# Nanobody swaps against a TerB family tellurite resistance protein

The target is a TerB family tellurite resistance protein from Alphaproteobacteria.

Target sequence: MLFDRIRAALAGSLPKADKAAEPEEEGSPVEIACAALLAEAAGMDEQFDPVERSTILTLLQRRFELDGPAAERLLEQGKAAGDEASSYYRFTRAINDSWDDEARTELIYLLWSVVCADGRIDPYEDMLVRRIAGLLHVPDRARGEARRRAVASLPDHSKPTEDCP

Starting nanobody, numbered sequentially along the chain: QVQLVESGGGLVQAGGSLRLSCAASGITVARYRMAWYRQDPGKQRALVARINDYGEPEYDDSVKGRFTISRDNAKNTVHLQMNSLKPEDTAVYYCNAYNIFLQRDYWGQGTQVTVSS

Here is the predicted structure of the unmutated complex.
């Protein structure tokens, strides 16, 4: 009986959570997953590249219709989720559950755009984007088209000298 | 803040041509699936033409070969070239922008196209 009275008293006296701290400030699971994949592809935890960071923030603002501060928060949420995760499956599942084939293919284009932003293609980054495309069920032809589209969007003096794909 | 503003509608004789324009602000048309819809009185809006991020168009069968959708990324506009117009093409035409990531539609106010015999 004593423990029941203590439990009831504690439940009745607990403060309610602040509404402003939860739904309005956090990105949706799919938005966080997208930001996590973009940050991982850029290698932001390992090597700082201000061009890649600026590219990701611009993409987040434009594609998720966010202002600058909201895009910064989403990127930080994505980086934090990526640091905690043991694999990309958590993120690709969230995307597969929410997005259709067109959106998944466009994400692959965005990933290529980020890794190509400084005019260099790291073989590890290339392999990473290909693996993510496989997990998102993006066919090889669509992945190749997305890569070509991303490379074609670079200024000529910034284009990689690599002869793929 | 997203606004889509249609122009170029009006009255035209059968067999004539019109060019509809949709000027976008608050979004970049290159990053949205852009479309033209038509609405007849008392009916739901029906797709006429669509263009995806890659520039690939899709048309309703009734307008194939007569209508052409195009996107001008530099001017942030989308166009519908309407050739060989028929009285059956008379409707209010709406510009639509669809965010494929947010799964959200934006609509213009519409422009009247009237094709006389």
């Amino acid at each position: 009986m004593l423990f029941d009275r203590i439990r009831a008293a504690l439940a009745g006296s607990l403060p309610k959570a602040d509404k402003a701290a939860e739904p309005e400030e956090e990105g949706s699971p799919v938005e966080i997953a997208c930001a996590a994949l973009l940050a991982e592809a850029a290698g932001m935890d390992e090597q700082f590249d201000p061009v890649e960071r600026s590219t990701i923030l611009t993409l987040l603002q434009r594609r998720f219709e966010l202002d600058g501060p909201a895009a910064e928060r989403l990127l930080e949420q994505g980086k934090a989720a990526g640091d905690e995760a043991s694999s990309y499956y958590r993120f690709t599942r969230a995307i597969n559950d929410s997005w259709d084939d067109e959106a998944r293919t466009e994400l692959i284009y965005l990933l290529w755009s980020v890794v190509c932003a400084d005019g260099r293609i790291d073989p590890y980054e290339d392999m990473l984007v290909r693996r993510i495309a496989g997990l998102l069920h993006v066919p090889d032809r669509a992945r190749g088209e997305a890569r070509r589209r991303a490379v074609a969007s670079l200024p000529d003096h910034s284009k990689p000298t690599e002869d793929c794909p | 803040q997203v606004q889509l503003v249609e122009s170029g509608g009006g009255l035209v004789q059968a067999g004539g041509s019109l060019r509809l324009s949709c000027a976008a602000s608050g979004i970049t048309v290159a990053r949205y699936r852009m479309a033209w819809y038509r609405q007849d009185p008392g009916k739901q809006r029906a797709l006429v033409a669509r263009i995806n991020d890659y520039g690939e168009p899709e048309y309703d069968d009734s307008v194939k070969g007569r209508f052409t959708i195009s996107r001008d990324n530099a001017k942030n506009t989308v166009h519908l070239q309407m050739n060989s117009l028929k009285p059956e093409d008379t409707a209010v035409y709406y510009c639509n922008a669809y965010n494929i990531f947010l799964q959200r539609d934006y609509w213009g106010q519409g422009t009247q196209v009237t094709v006389s015999s």

All structures and effects on binding here are computed predictions, not measurements.

## Arg31Asp

Arg31Asp, in CDR1, is expected to help. The original arginine sits near two like charges, target Arg62 and Arg63. Aspartate forms a salt bridge with Arg62 while keeping the packing and backbone hydrogen bond to Arg63, so the gain probably comes from turning repulsion into attraction. This mutant becomes the incumbent, the design on which further swaps are made.

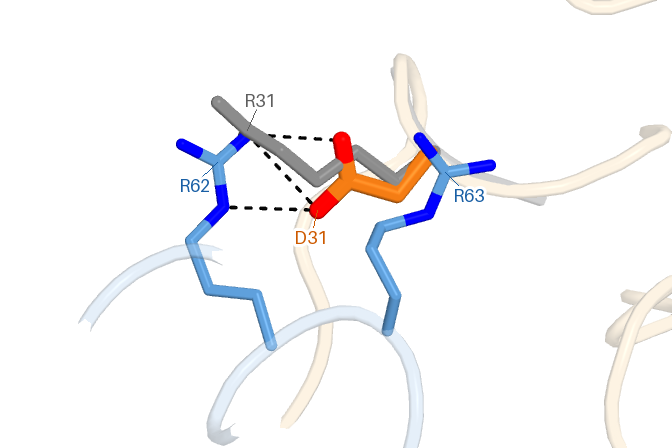
Arg31Asp beside target Arg62 and Arg63, with the old side chain gray, the new one orange and target residues blue. Throughout, dashed lines are the polar contacts of just the one model drawn; the text follows the consensus of the predictions, so the two can differ.

## Arg33Ser and Asn99Gly

Together, Arg33Ser in CDR1 and Asn99Gly in CDR3 are expected to hurt. Serine gives up the salt bridge to target Glu102, and glycine loses the hydrogen bonds to target Glu65 and the Arg63 backbone. Binder Arg104 also loses its bridge to Glu65. Either swap could be responsible, and neither is kept.

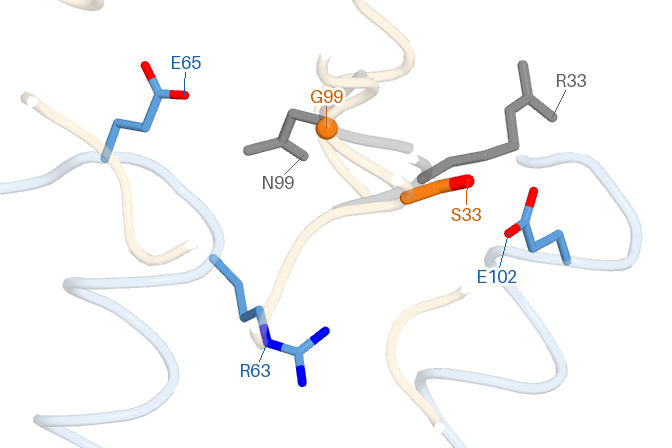
Arg33Ser and Asn99Gly with target Arg63, Glu65 and Glu102.

## Tyr106Pro

The CDR3 swap Tyr106Pro is expected to hurt badly. Tyrosine rests against target Glu65, a loop residue, and hydrogen-bonds to it. Proline makes no lasting contact, and the binder shifts. Its rigid backbone may disturb CDR3 beyond the cost of the missing contacts.

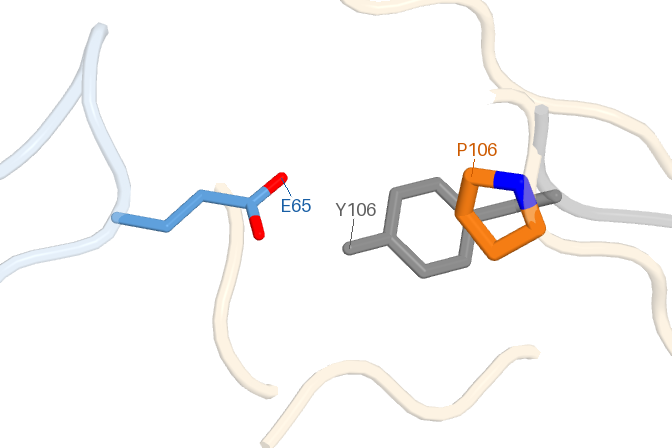
Tyr106Pro next to target Glu65.

## Arg33Thr and Tyr106Phe

Pairing Arg33Thr with Tyr106Phe is expected to hurt. Phenylalanine still lies against target Glu65 but lacks the hydroxyl for a hydrogen bond, while threonine loses the salt bridge to target Glu102. These polar losses plausibly explain the result, though their shares cannot be separated.

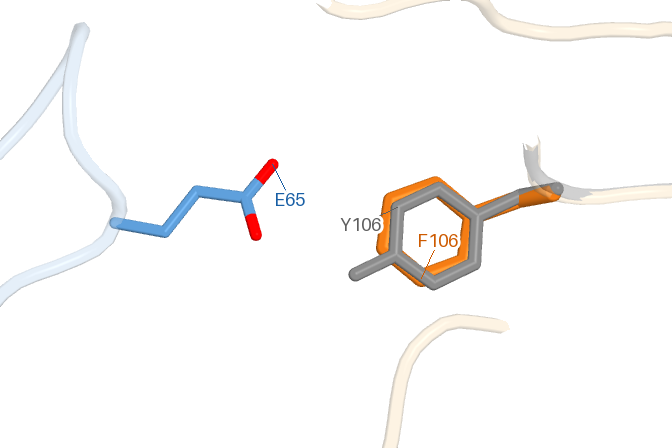
Tyr106Phe at target Glu65, with the old binder overlaid on the new pose.

## Asp53Glu and Tyr106Val

Asp53Glu in CDR2, combined with Tyr106Val, is expected to hurt. The longer acid loses the salt bridge to target Arg63 and sits near the like charges of both target Glu102 and Glu106. Valine retains none of tyrosine's steady contact with target Glu65. Both changes could contribute.

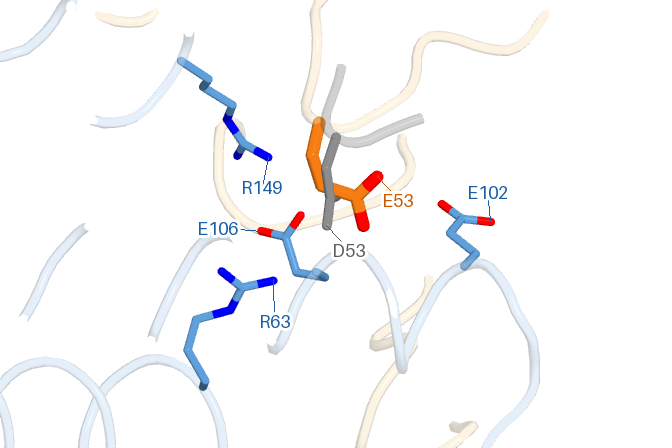
Asp53Glu among target Arg63, Glu102, Glu106 and Arg149.

## Tyr32Asn and Ile100Glu

This mutant carries Tyr32Asn in CDR1 and Ile100Glu in CDR3, a pair expected to hurt. Asparagine drops tyrosine's hydrogen bond to target Glu65. Isoleucine lies along target Glu102, Ala103 and Glu106, whereas glutamate packs only against Ala103 and brings negative charge near Glu106. That acidic helix seems a poor home for another acid, although the swap is not tested alone.

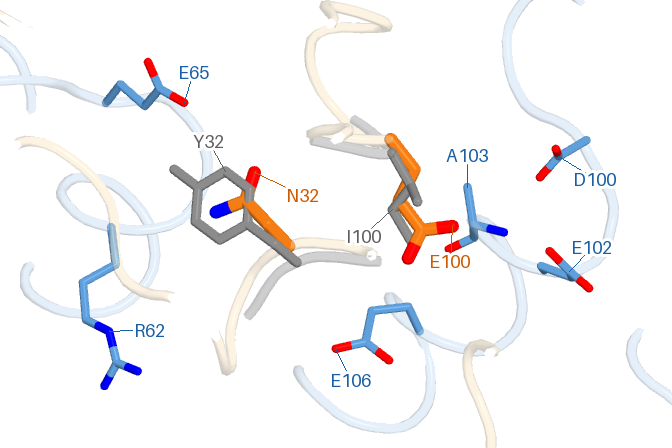
Tyr32Asn and Ile100Glu with target residues including Glu65, Glu102, Ala103 and Glu106.

## Thr28Arg and Leu102Ile

Thr28Arg in CDR1 with Leu102Ile in CDR3 is expected to make little difference. Isoleucine preserves leucine's packing against target Phe64 and Glu65. Arginine leans on target Arg62, which threonine only grazes, but the like charge may offset that contact. The incumbent stays, still carrying only Arg31Asp.

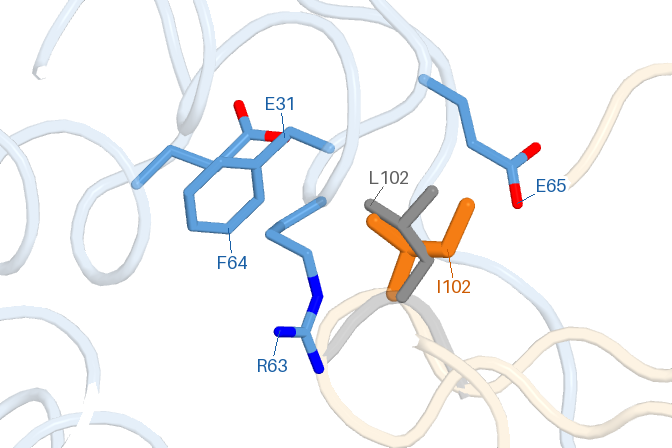
Leu102Ile near target Glu31, Arg63, Phe64 and Glu65, with the old binder overlaid on the new pose.

## Leu102Glu

On its own, Leu102Glu is expected to hurt severely. The new glutamate still touches target Phe64, but it loses the packing against target Glu65 and approaches target Glu31. Placing a charge against an aromatic ring and near another acid is the likely cost, which fits the apparent tolerance of nonpolar isoleucine here.

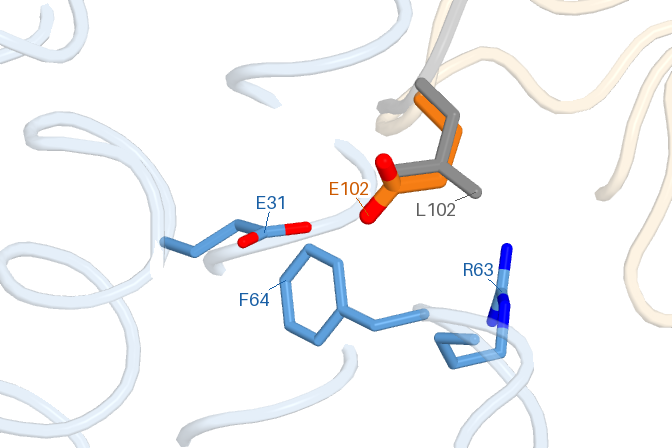
Leu102Glu near target Glu31, Arg63 and Phe64, with the old binder overlaid on the new pose.

## Asp53Glu and Asn99Met

Combining Asp53Glu with Asn99Met is expected to hurt a great deal. Glutamate loses the bridge to target Arg63, and methionine replaces asparagine's hydrogen bonds to target Glu65 and the Arg63 backbone with simple packing. The binder shifts, and despite some new contacts, its Asp31 and Tyr106 lose their hydrogen bonds too. The pair appears to unsettle a whole polar network.

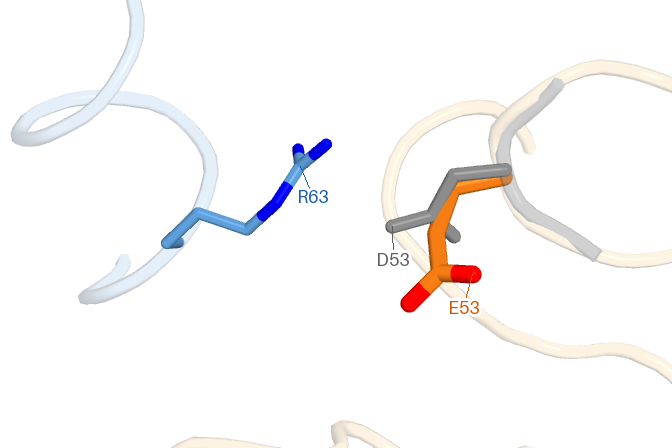
Asp53Glu beside target Arg63, with the old binder overlaid on the new pose.

## Asn52Thr and Tyr54Trp

In CDR2, Asn52Thr and Tyr54Trp together are expected to help. Binder position 52 only brushes target Glu102, before and after. Tyrosine packs against target Thr105 and Arg149, while tryptophan spans target Glu102, Glu106 and Arg149 and hydrogen-bonds to Glu102.

Binder Asp53 also changes partners: it gives up its bridge to target Arg63, escapes the like charge of Glu106 and gains a backbone hydrogen bond to Arg149. The contacts suggest that the larger ring contributes, but neither swap is isolated. Both join Arg31Asp in the new incumbent.

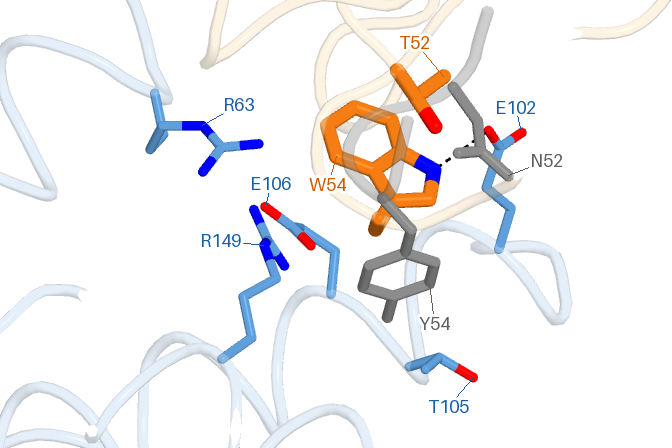
Asn52Thr and Tyr54Trp with target Arg63, Glu102, Thr105, Glu106 and Arg149.

## Phe101Leu

Phe101Leu, in CDR3, is expected to hurt. Phenylalanine nestles among target Arg63, Phe64, Trp99, Ala103, Glu106 and Leu110. Leucine keeps most of this, along with the backbone hydrogen bond to Trp99, but no longer reaches Leu110 and probably underfills the pocket. Binder Asp53 also loses its hold on target Arg149.

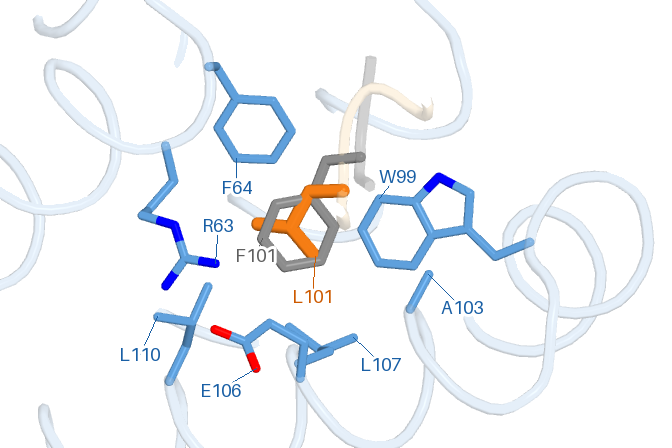
Phe101Leu among target residues including Phe64, Trp99, Ala103 and Leu110.

## Phe101Asp and Leu102Ser

The double swap Phe101Asp and Leu102Ser is expected to hurt greatly. The mutant cannot be placed reliably on the target, so its contacts are unknown. The original side chains both press against target Phe64, and small polar replacements presumably strip CDR3 of its hydrophobic anchor.

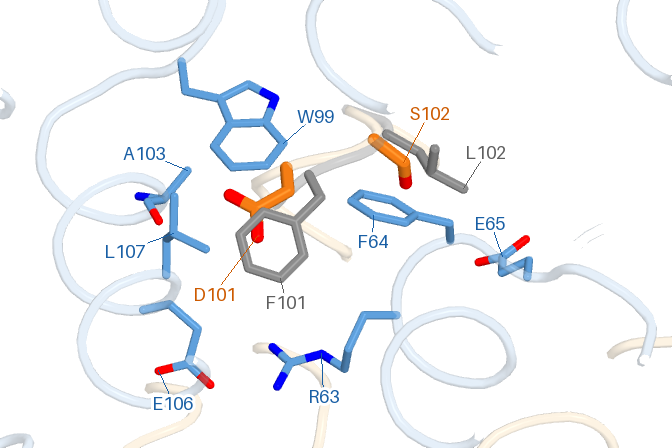
Phe101Asp and Leu102Ser overlaid on the earlier design's pose, near target Phe64, Glu65 and Trp99.

## Thr52Tyr and Phe101Leu

Thr52Tyr alongside Phe101Leu is expected to hurt. Tyrosine, like threonine, scarcely meets target Glu102, and leucine again falls short of target Leu110. Binder Trp54 also loses its hydrogen bond to Glu102. Phe101Leu is unfavorable by itself, and extra bulk at position 52 does not rescue it.

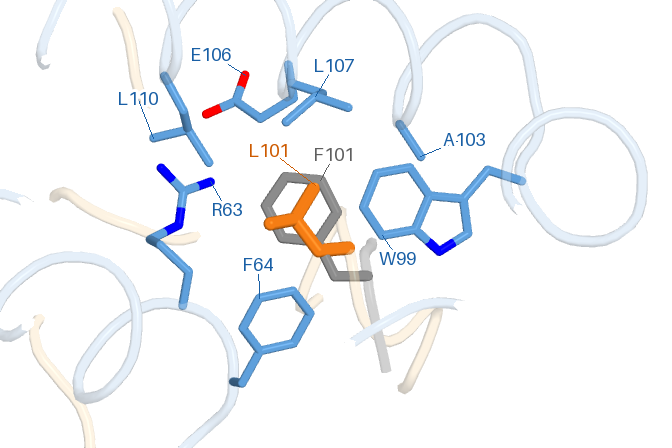
Phe101Leu with target residues including Arg63, Phe64, Trp99 and Leu110.

## Thr28Ser

Thr28Ser is expected to be roughly neutral. In the current incumbent, threonine rests against target Arg62, which serine only skims. That packing seems to matter little, and the incumbent keeps its threonine.

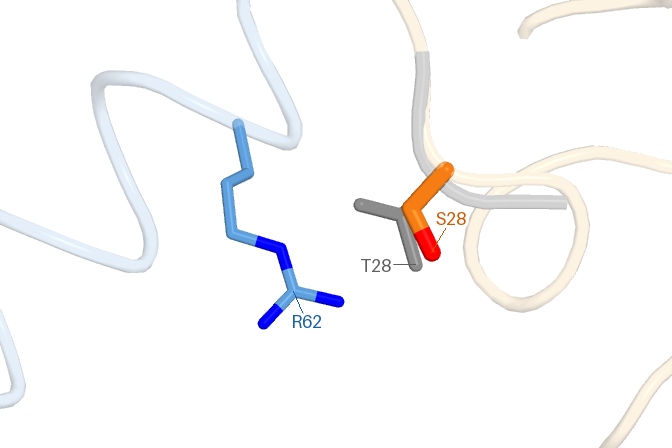
Thr28Ser beside target Arg62.

## Phe101Trp

The swap Phe101Trp is expected to hurt. Tryptophan retains most of phenylalanine's neighbors, adds target Cys34 and Leu107, and hydrogen-bonds to the target Ala103 backbone. It loses contact with target Glu106, and binder Asp31 loses its backbone hydrogen bond to target Arg63. The contacts do not clearly explain the result; the ring may be too large to fit without strain.

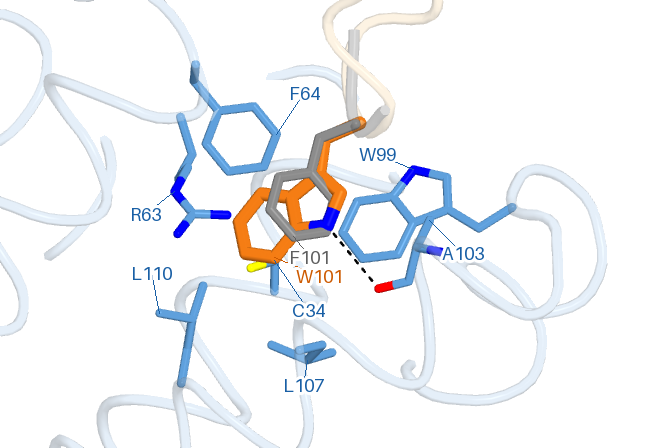
Phe101Trp among target residues including Cys34, Phe64, Ala103, Leu107 and Leu110.

## Asp31Arg and Asp53Arg

Reversing charges with Asp31Arg and Asp53Arg is expected to hurt sharply. No dependable binding geometry emerges. In the incumbent, these aspartates form salt bridges with target Arg62 and Arg149, respectively, so arginines would probably bring repulsion to both sites. The incumbent stands.

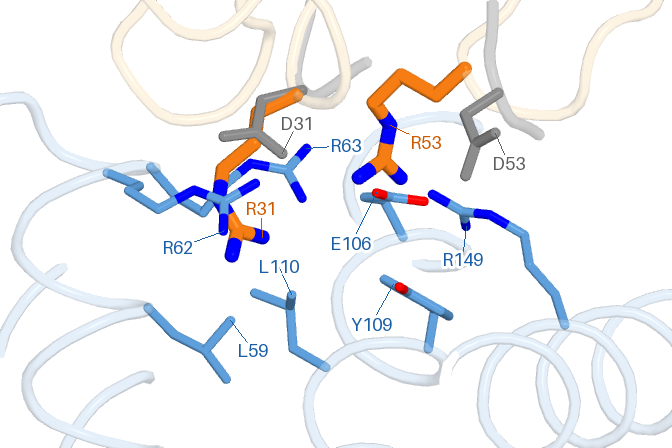
Asp31Arg and Asp53Arg overlaid on the earlier design's pose, near target Arg62, Arg63, Glu106 and Arg149.

## Arg31Asp, Asn52Thr and Tyr54Trp

The best design overall carries Arg31Asp, Asn52Thr and Tyr54Trp, with CDR3 unchanged. Together these swaps are expected to help greatly relative to the start, and the interface is predicted with confidence.

Final nanobody: QVQLVESGGGLVQAGGSLRLSCAASGITVADYRMAWYRQDPGKQRALVARITDWGEPEYDDSVKGRFTISRDNAKNTVHLQMNSLKPEDTAVYYCNAYNIFLQRDYWGQGTQVTVSS

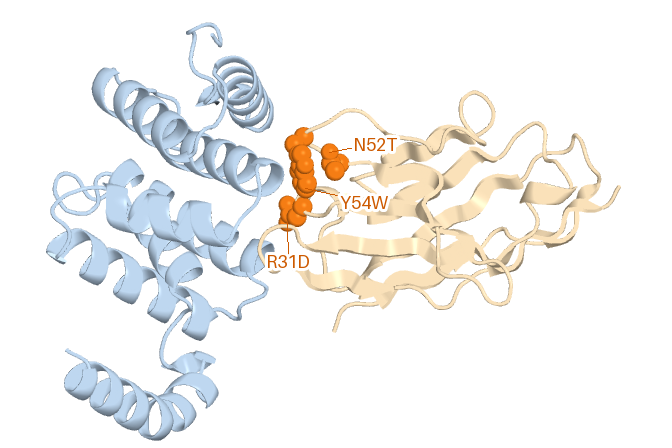
The final complex, with the target pale blue, the binder pale orange and the Arg31Asp, Asn52Thr and Tyr54Trp side chains as orange spheres.

## What this target wants from a binder

The predictions favor a hydrophobic CDR3 center of Ile100, Phe101 and Leu102. Phenylalanine suits the pocket lined by target Phe64, Trp99 and Leu110 better than smaller leucine or larger tryptophan, while binder position 102 appears to accept either leucine or isoleucine.

Around that center, they favor complementary charges: binder Asp31 against target Arg62, binder Asp53 against target Arg149, and binder Arg33 against target Glu102. Binder Tyr32, Asn99, Arg104 and Tyr106 supply polar partners for target Glu65, though most evidence for these comes from paired swaps, and Arg104 is never varied. In CDR2, a broad, hydrogen-bonding Trp54 is favored in company with Thr52. Binder position 28 looks permissive.

The predictions disfavor basic side chains facing the target's arginines, acids in the hydrophobic center, proline at binder position 106, and swaps that remove the hydrogen bonds to target Glu65.